User: The target is zebrafish thioredoxin domain-containing protein 17: MSKYEEVAVHGYEEFCKAVSDRKGKEIFAYFSGDKDEHGKSWCPDCVKAEPVVRAELPHLPEGTVFIYCQVGDRPYWKDSNNDFKKTLKLTGVPTLLRYGTPQKLVEEECFKADLVRMMFTED

The starting antibody Fv, numbered sequentially along each chain, is: VH: QVQLVQSGAEVKKPGASVKVSCKASGYNFTVYAMHWVRQAPGQGLEWMGYIMPILDKTNYHQNFKDRVTMTRDTSISTAYMELSRLRSDDTAVYYCARNRGSVTSDIVLDPWGQGTTVTVSS VL: DIVMSQSPSSLSASVGDRVTITCKSSQSLSDSLSRKNPLAWYQQKPGKSPKLLIYWASKLQSGVPDRFSGSGSGTDFTLTISSLQPEDFATYYCQQTSNPSTFGQGTKLEIK

Folding the sequences together gives this model.
């Protein structure tokens, strides 16, 4: 059984703190539109991608950190100057990325279990 | 071992189309993007775009968007690049090249096919 | 598109020389969160396809001799061959690996 740490954060500031608290660790981050009170994201692609990404989490290497980040509500995300777009250069949600590298899956790419698994397992 | 084997040389007239094939072996064809890069005689390398076989998703450089079509047949692990309305300055060696990693946000190319010479002349 | 400028365009050197080739991008390739620059180096011999040498600016591709090394960040990148061998005479290309990807114009390395 692969042992990984899951961290759930809301917004850019909590994301940055989660990363800084885990310096030296291998970090994968998943960015999704905020969930409503019924647990459903405002982002249809995020709703579709999440079960796929979650099904592949057992393939994460031992000692890896997985950060689940809700980026904000839809108005915040649509603002082209939000912190995720300005600083992380995110172009869409969902995004799954390997922190500290150029490697990421964006939007419909996150629907493919084989791509998600490769993201978690390849060097 | 990973191999990319391309179709043979082509001679075309201006206005025609060419379709180059790239047969992959030795890896899971669906999870690695296939890129196309061309090299005019005596010139450098020009990235044309890629196809993600698993999604049948393409991304073309703006200079080729109106004339290039990239396709694949997953049953025979083969990618195709078709360039239409050929001009003499399309004369080049056309390479297929695999994304080294599974993601297209990092376009590092390894390995490359042997290249296909396309000559456009009247 | 990000323009990649290589220098020199050509150079002559002897076996055993230390060779340095530079590559400059029209805008910074760094971002605040990625520690690995999207910059690769390729070797191409006449009549052959390019061969990957280095990616992420400094990571050596498997099977490539360790006399090849890469360095740099931001806009300025360097490929170094520490002791030139006869088989190293080729044209070298840098590439920025973000979408849309672009290549440098090439540096031809000739035997003196």
């Amino acid at each position: 059984m692969s042992k990984y740490e899951e961290v759930a954060v809301h917004g850019y500031e909590e994301f940055c703190k989660a990363v800084s608290d885990r310096k030296g660790k291998e970090i994968f981050a998943y960015f999704s539109g905020d969930k409503d009170e019924h647990g459903k994201s405002w982002c249809p692609d995020c709703v579709k991608a999440e079960p796929v990404v979650r099904a592949e989490l057992p393939h994460l290497p031992e000692g890896t950190v997985f950060i689940y980040c809700q980026v904000g509500d839809r108005p915040y995300w649509k603002d082209s100057n939000n912190d995720f777009k300005k600083t992380l250069k995110l172009t869409g949600v969902p995004t799954l990325l390997r922190y500290g590298t150029p490697q990421k899956l964006v939007e419909e790419e996150c629907f493919k279990a084989d791509l998600v698994r490769m993201m978690f397992t390849e060097d | 071992q990973v191999q990319l084997v391309q179709s043979g040389a082509e001679v075309k007239k201006p206005g025609a189309s060419v379709k180059v094939s790239c047969k992959a072996s030795g890896y899971n064809f669906t999870v690695y993007a296939m890129h196309w890069v061309r090299q005019a005689p005596g010139q450098g390398l020009e990235w044309m775009g890629y196809i993600m076989p698993i999604l049948d998703k393409t991304n073309y450089h703006q200079n080729f968007k109106d004339r290039v079509t990239m396709t694949r047949d997953t049953s025979i692990s083969t990618a195709y690049m078709e360039l239409s309305r050929l001009r003499s300055d399309d004369t080049a060696v056309y390479y297929c090249a695999r994304n080294r990693g599974s993601v297209t946000s990092d376009i590092v190319l390894d390995p490359w096919g042997q290249g296909t010479t396309v000559t456009v002349s009247s | 598109d990000i323009v990649m400028s290589q220098s020199p365009s050509s150079l002559s050197a002897s076996v055993g020389d230390r060779v340095t080739i530079t590559c400059k991008s029209s805008q910074s390739l760094s971002d605040s969160l990625s520690r690995k620059n999207p910059l690769a180096w390729y070797q191409q011999k006449p009549g052959k396809s390019p061969k990957l040498l280095i990616y992420w600016a400094s990571k050596l591709q498997s099977g490539v001799p360790d006399r090849f090394s890469g360095s740099g960040s931001g806009t300025d990148f360097t490929l170094t061959i520490s002791s030139l061998q006869p088989e190293d005479f080729a044209t070298y290309y840098c590439q920025q690996t973000s979408n849309p990807s672009t290549f440098g114009q090439g540096t031809k390395l000739e035997i003196k």

Expert: Every structure here, and every gain, loss or tie, is a computational estimate rather than a measurement.

User: What does heavy S102->A/light K36->Q do?

Expert: It ranks about level with the start, which remains the working design. In CDR-H3, alanine loses serine's side-chain hydrogen bond to target E122 but keeps the backbone bond and the contact with target M118. In CDR-L1, glutamine trades contact with target T101 for a backbone bond to G100.

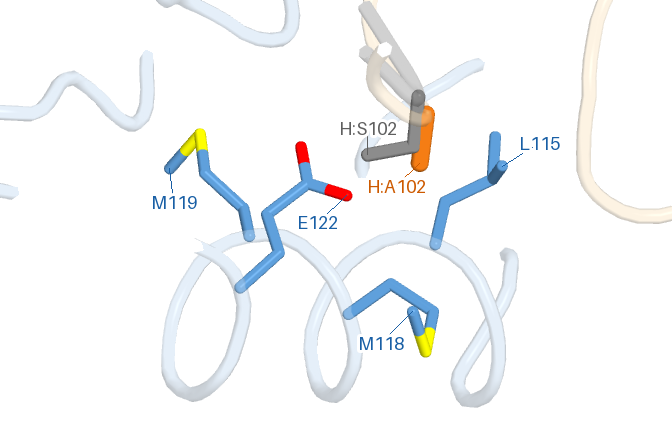
Heavy S102->A, with the old side chain gray, the new one orange, and target M118 and E122 blue. These views use one predicted model apiece and draw its polar contacts as dashes; the text goes by what most predictions agree on, which may be fewer bonds.

User: What about heavy I54->Y/light S32->N?

Expert: This mutant ranks far lower and is dropped. Heavy I54 in CDR-H2 lies against target K112 and L115, while light S32 hydrogen-bonds to the target T87 backbone. The model cannot place the mutant reliably, so no new contacts explain the decline.

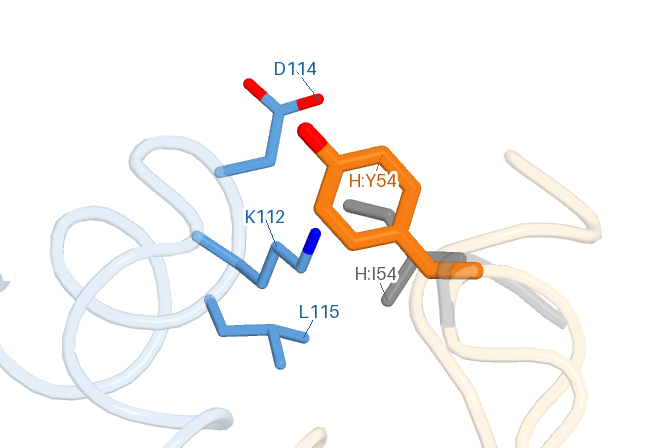
Heavy I54->Y beside target K112, D114 and L115.

User: And heavy G101->R/light S34->M?

Expert: The pair is predicted to strengthen binding and becomes the working design. Where glycine only grazes target E122, arginine rests against it and hydrogen-bonds to the D123 backbone. Heavy Y32 also gains a bond to target E122, while light M34 loosens the contact with target T101. A long, positive side chain plausibly suits the target's acidic tail, though neither mutation is tested alone.

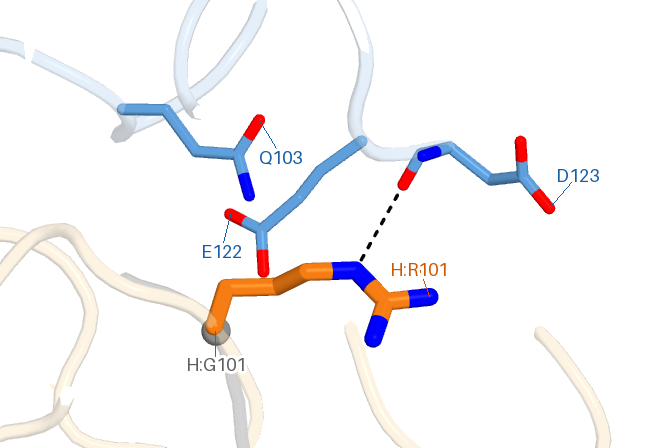
Heavy G101->R with target Q103, E122 and D123.

User: How does heavy L55->R/light L33->I fare?

Expert: It underperforms badly in silico. Arginine forms a salt bridge with target E109 but gives up leucine's contact with E108, and neighbouring CDR-H2 residues lose packing too. Light I33 leaves target T87 for L97 and a backbone bond to G100. The looser CDR-H2 fit may outweigh these additions.

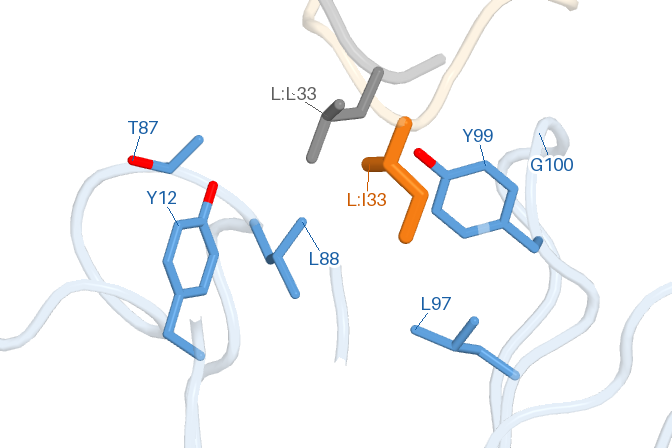
Light L33->I among target T87, L88, L97, Y99 and G100.

User: What happens with heavy S102->F/D106->L?

Expert: The mutant is predicted to bind more weakly. Phenylalanine reaches target L115 and M119 but forfeits serine's hydrogen bonding to E122, while heavy L106 touches target P102 as aspartate does. The bulky ring may displace CDR-H3 from the acidic tail.

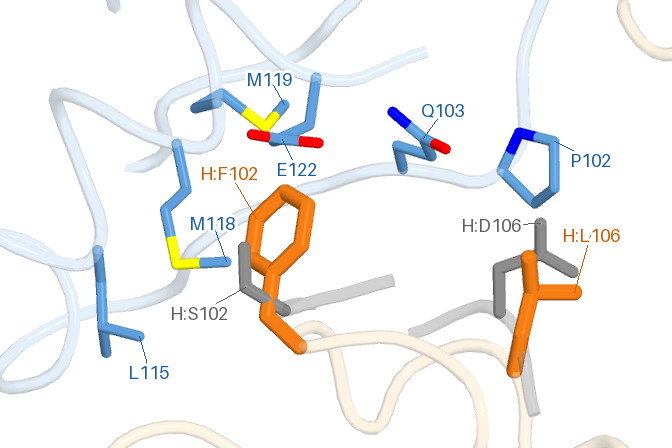
Heavy S102->F/D106->L with target P102, L115, M118, M119 and E122.

User: And heavy V31->W/Y32->H, in CDR-H1?

Expert: Predicted binding is essentially unchanged, so the working design stays. Tryptophan adds packing and a hydrogen bond at target D114, but histidine largely loses tyrosine's hold on target M118 and E122. The effects may cancel.

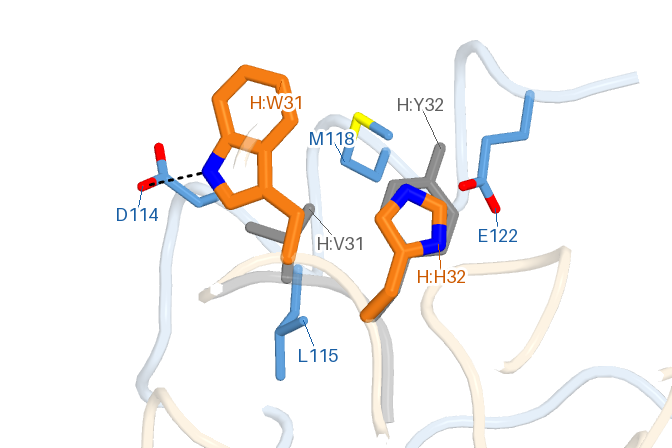
Heavy V31->W/Y32->H near target D114, M118 and E122.

User: What about light D31->N/K36->L?

Expert: It ties in silico and is not kept. Asparagine settles against target K89, which aspartate only brushes. Leucine preserves lysine's contact with target T101 and its backbone bond to G100, neither of which requires a charge.

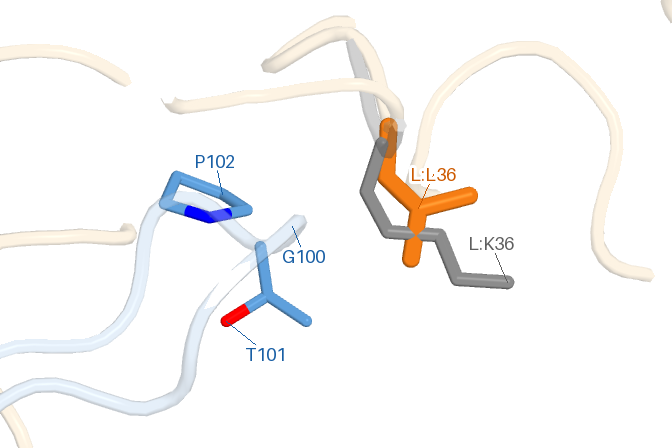
Light K36->L beside target G100, T101 and P102.

User: How does heavy T104->H/light R35->N compare?

Expert: By the model, it is less likely to bind. Threonine scarcely reaches the target, whereas histidine hydrogen-bonds to target E109 and the K104 backbone. However, light N35 loses arginine's bonds to the target backbone at Y99 and G100, and CDR-H2 sheds some packing. Those losses may dominate.

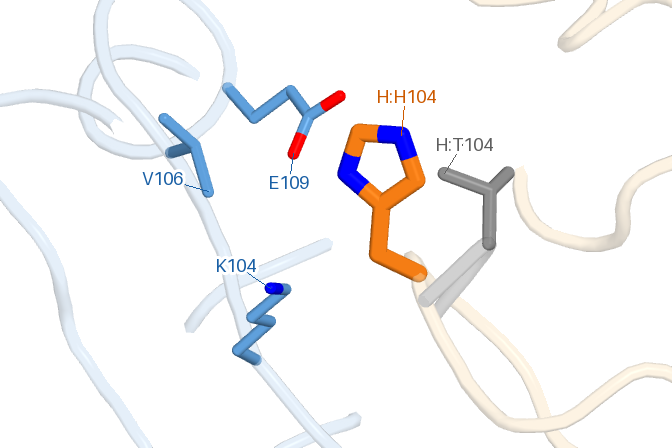
Heavy T104->H with target K104, V106 and E109.

User: And heavy T104->N/light D31->Q?

Expert: The ranking hardly moves, and neither mutation is adopted. Heavy N104 gains a backbone bond to target K104, while light Q31 loses aspartate's faint contacts around target K89. Packing lost elsewhere, including heavy R101 against target E122, may offset the new bond.

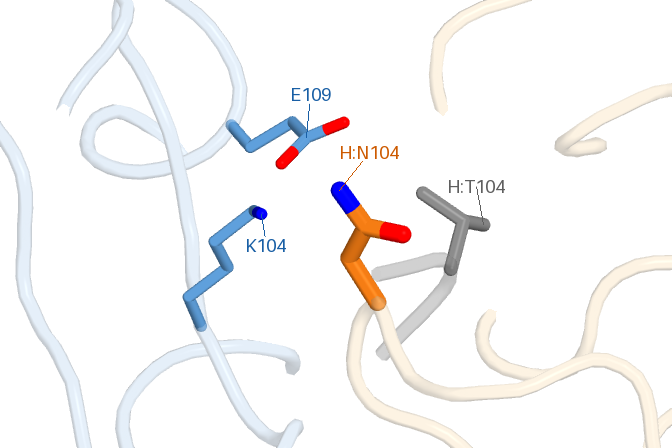
Heavy T104->N near target K104 and E109.

User: What does light R35->L/K36->Q do?

Expert: It ranks slightly higher and becomes the working design. Leucine keeps the backbone bond to target G100 but loses arginine's bond to Y99. Glutamine gives up lysine's hold on target G100 and T101. These local losses do not explain the small gain, though heavy V31 now meets target D114 and heavy R101 lies against target D123.

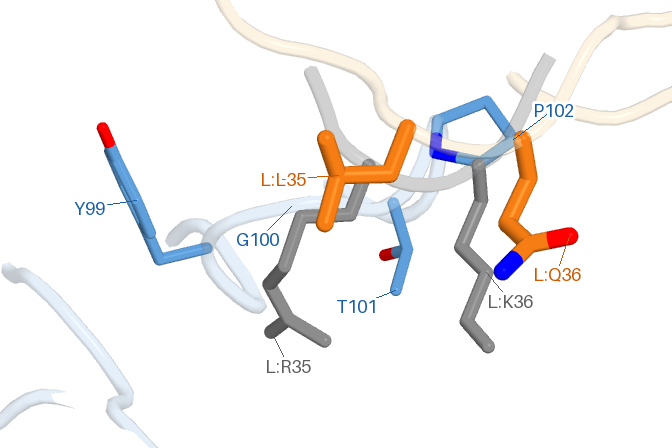
Light R35->L/K36->Q along target Y99, G100, T101 and P102.

User: What about heavy L55->D/light S32->N?

Expert: It is predicted to bind about equally well, so the working design stands. Aspartate exchanges leucine's packing against target E108 and E109 for a salt bridge to K112, and light N32 loses the bond to target T87. Since light S32->N is tolerated here, heavy I54->Y is the likelier cause of their earlier joint decline, although the backgrounds differ.

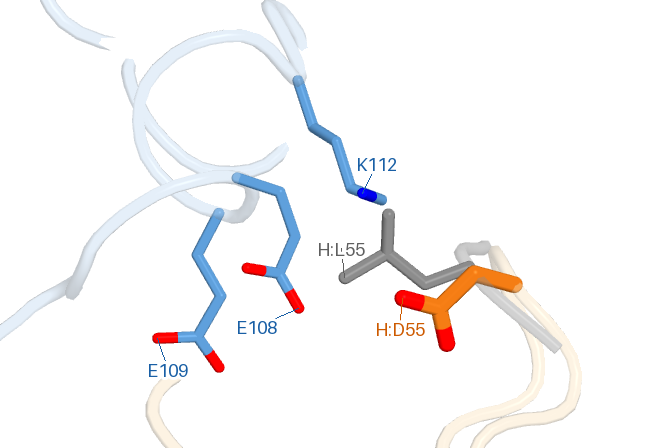
Heavy L55->D with target E108, E109 and K112.

User: And heavy T104->K/light L35->N?

Expert: This mutant performs about the same in silico and is set aside. Lysine turns a glancing contact with target E109 into a salt bridge, but CDR-H1 loses contacts with target M118 and E122. Light N35 retains leucine's backbone bond to target G100, so asparagine here does not necessarily break it.

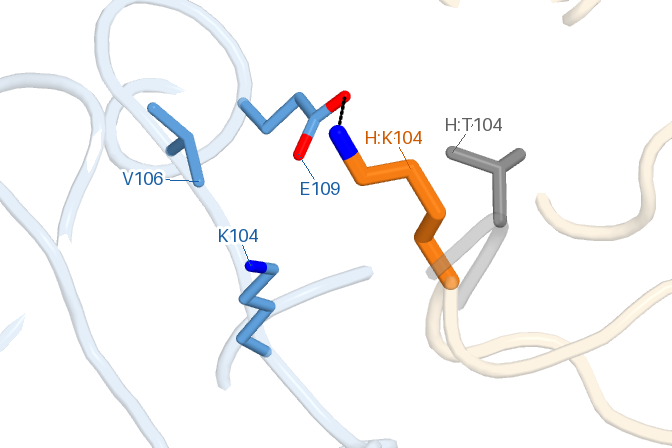
Heavy T104->K beside target K104, V106 and E109.

User: How does heavy R101->L/light M34->T fare?

Expert: It is predicted to weaken binding slightly. Leucine touches target Q103 and E122 but lacks arginine's hydrogen bond to D123. Light T34 keeps target T101 and swaps P102 for G100. The result is consistent with a modest benefit from a polar link to the tail.

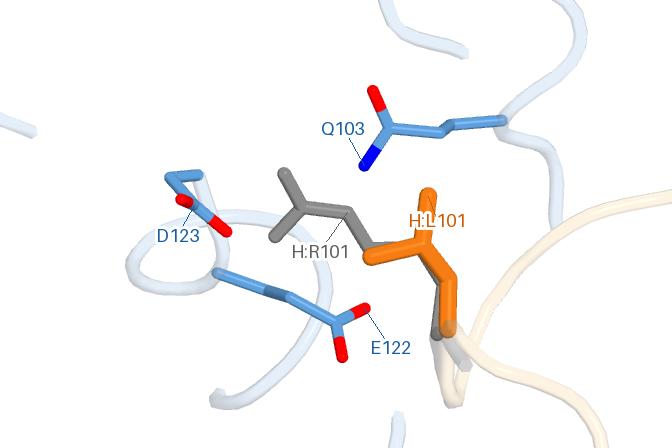
Heavy R101->L with target Q103, E122 and D123.

User: What happens with heavy M52->R/L55->W?

Expert: It underperforms the working design in silico. Arginine replaces methionine's packing against target E109 with a salt bridge, and tryptophan gains target L115 while losing E108. CDR-H1 also loses contacts, suggesting that the larger pair shifts the antibody on the target's helices.

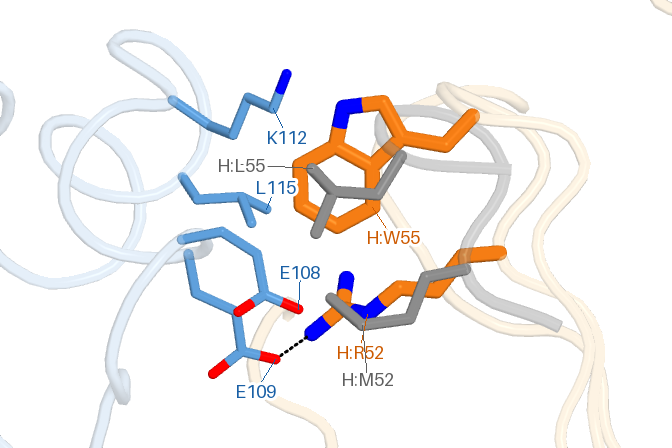
Heavy M52->R/L55->W near target E108, E109, K112 and L115.

User: And heavy S102->A/light P38->V?

Expert: The mutant is predicted to bind more tightly and becomes the working design. Light P38 has no consistent contact, whereas valine rests against target P102. Alanine again keeps target M118 and the backbone bond to E122, and heavy T104 gains a hydrogen bond to target E109. Because heavy S102->A earlier appears in a neutral pair, valine's nonpolar contact is the likelier contributor, but it is not isolated.

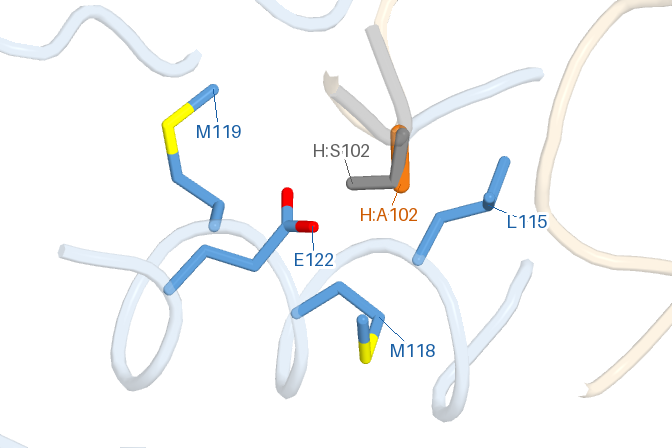
Heavy S102->A with target L115, M118, M119 and E122.

User: What about heavy R101->L/A102->E?

Expert: The model makes it far less likely to bind. Leucine loses arginine's salt bridge to target D123 and its contact with E122. Glutamate bonds to the target M119 backbone, but alanine's backbone bond to E122 disappears. Removing a positive charge while adding a negative one probably suits the acidic tail poorly.

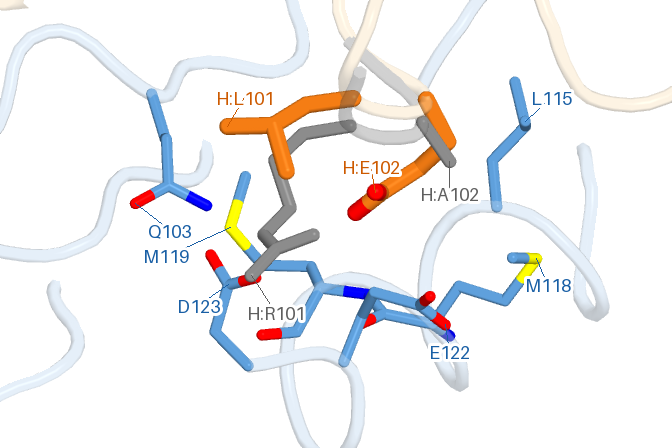
Heavy R101->L/A102->E among target Q103, M118, M119, E122 and D123.

User: Which design ranks highest overall?

Expert: The one carrying heavy G101->R/S102->A and light S34->M/R35->L/K36->Q/P38->V. It ranks far above the start, and its interface is predicted with confidence: VH: QVQLVQSGAEVKKPGASVKVSCKASGYNFTVYAMHWVRQAPGQGLEWMGYIMPILDKTNYHQNFKDRVTMTRDTSISTAYMELSRLRSDDTAVYYCARNRRAVTSDIVLDPWGQGTTVTVSS VL: DIVMSQSPSSLSASVGDRVTITCKSSQSLSDSLMLQNVLAWYQQKPGKSPKLLIYWASKLQSGVPDRFSGSGSGTDFTLTISSLQPEDFATYYCQQTSNPSTFGQGTKLEIK

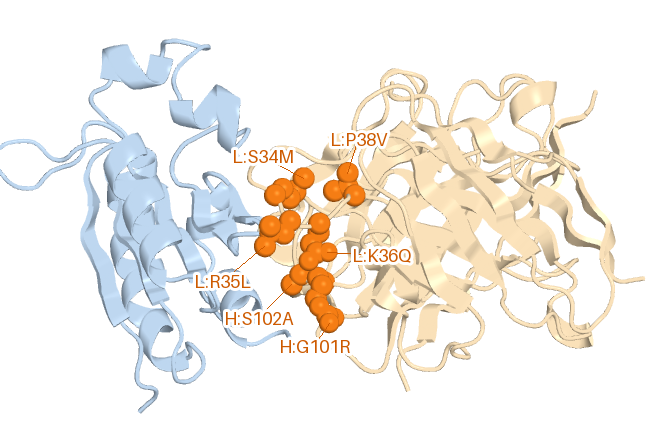
The whole final complex, with the target pale blue, the binder pale orange and side chains that differ from the start as orange spheres.

User: What does this target want from a binder?

Expert: The predictions favor a positive side chain at heavy 101 facing target E122 and D123, supported by tyrosine at heavy 32 and a small residue at heavy 102 whose backbone bonds to target E122. Along the target's helices, they favor nonpolar packing from heavy V31, M52, I54 and L55, with heavy K57 pairing with target E108 and E109. Around target P102, they favor nonpolar contacts from light M34, V38 and W56, flanked by hydrogen bonds to the target backbone from light 35 and heavy S105. Light L33 covers target T87 and L88.

The mutations come in pairs, so individual blame is tentative. Still, the predictions argue against bulk or negative charge at heavy 102 and larger residues at heavy 52, 54 and 55. They also give little reason to add a salt bridge at the expense of existing packing.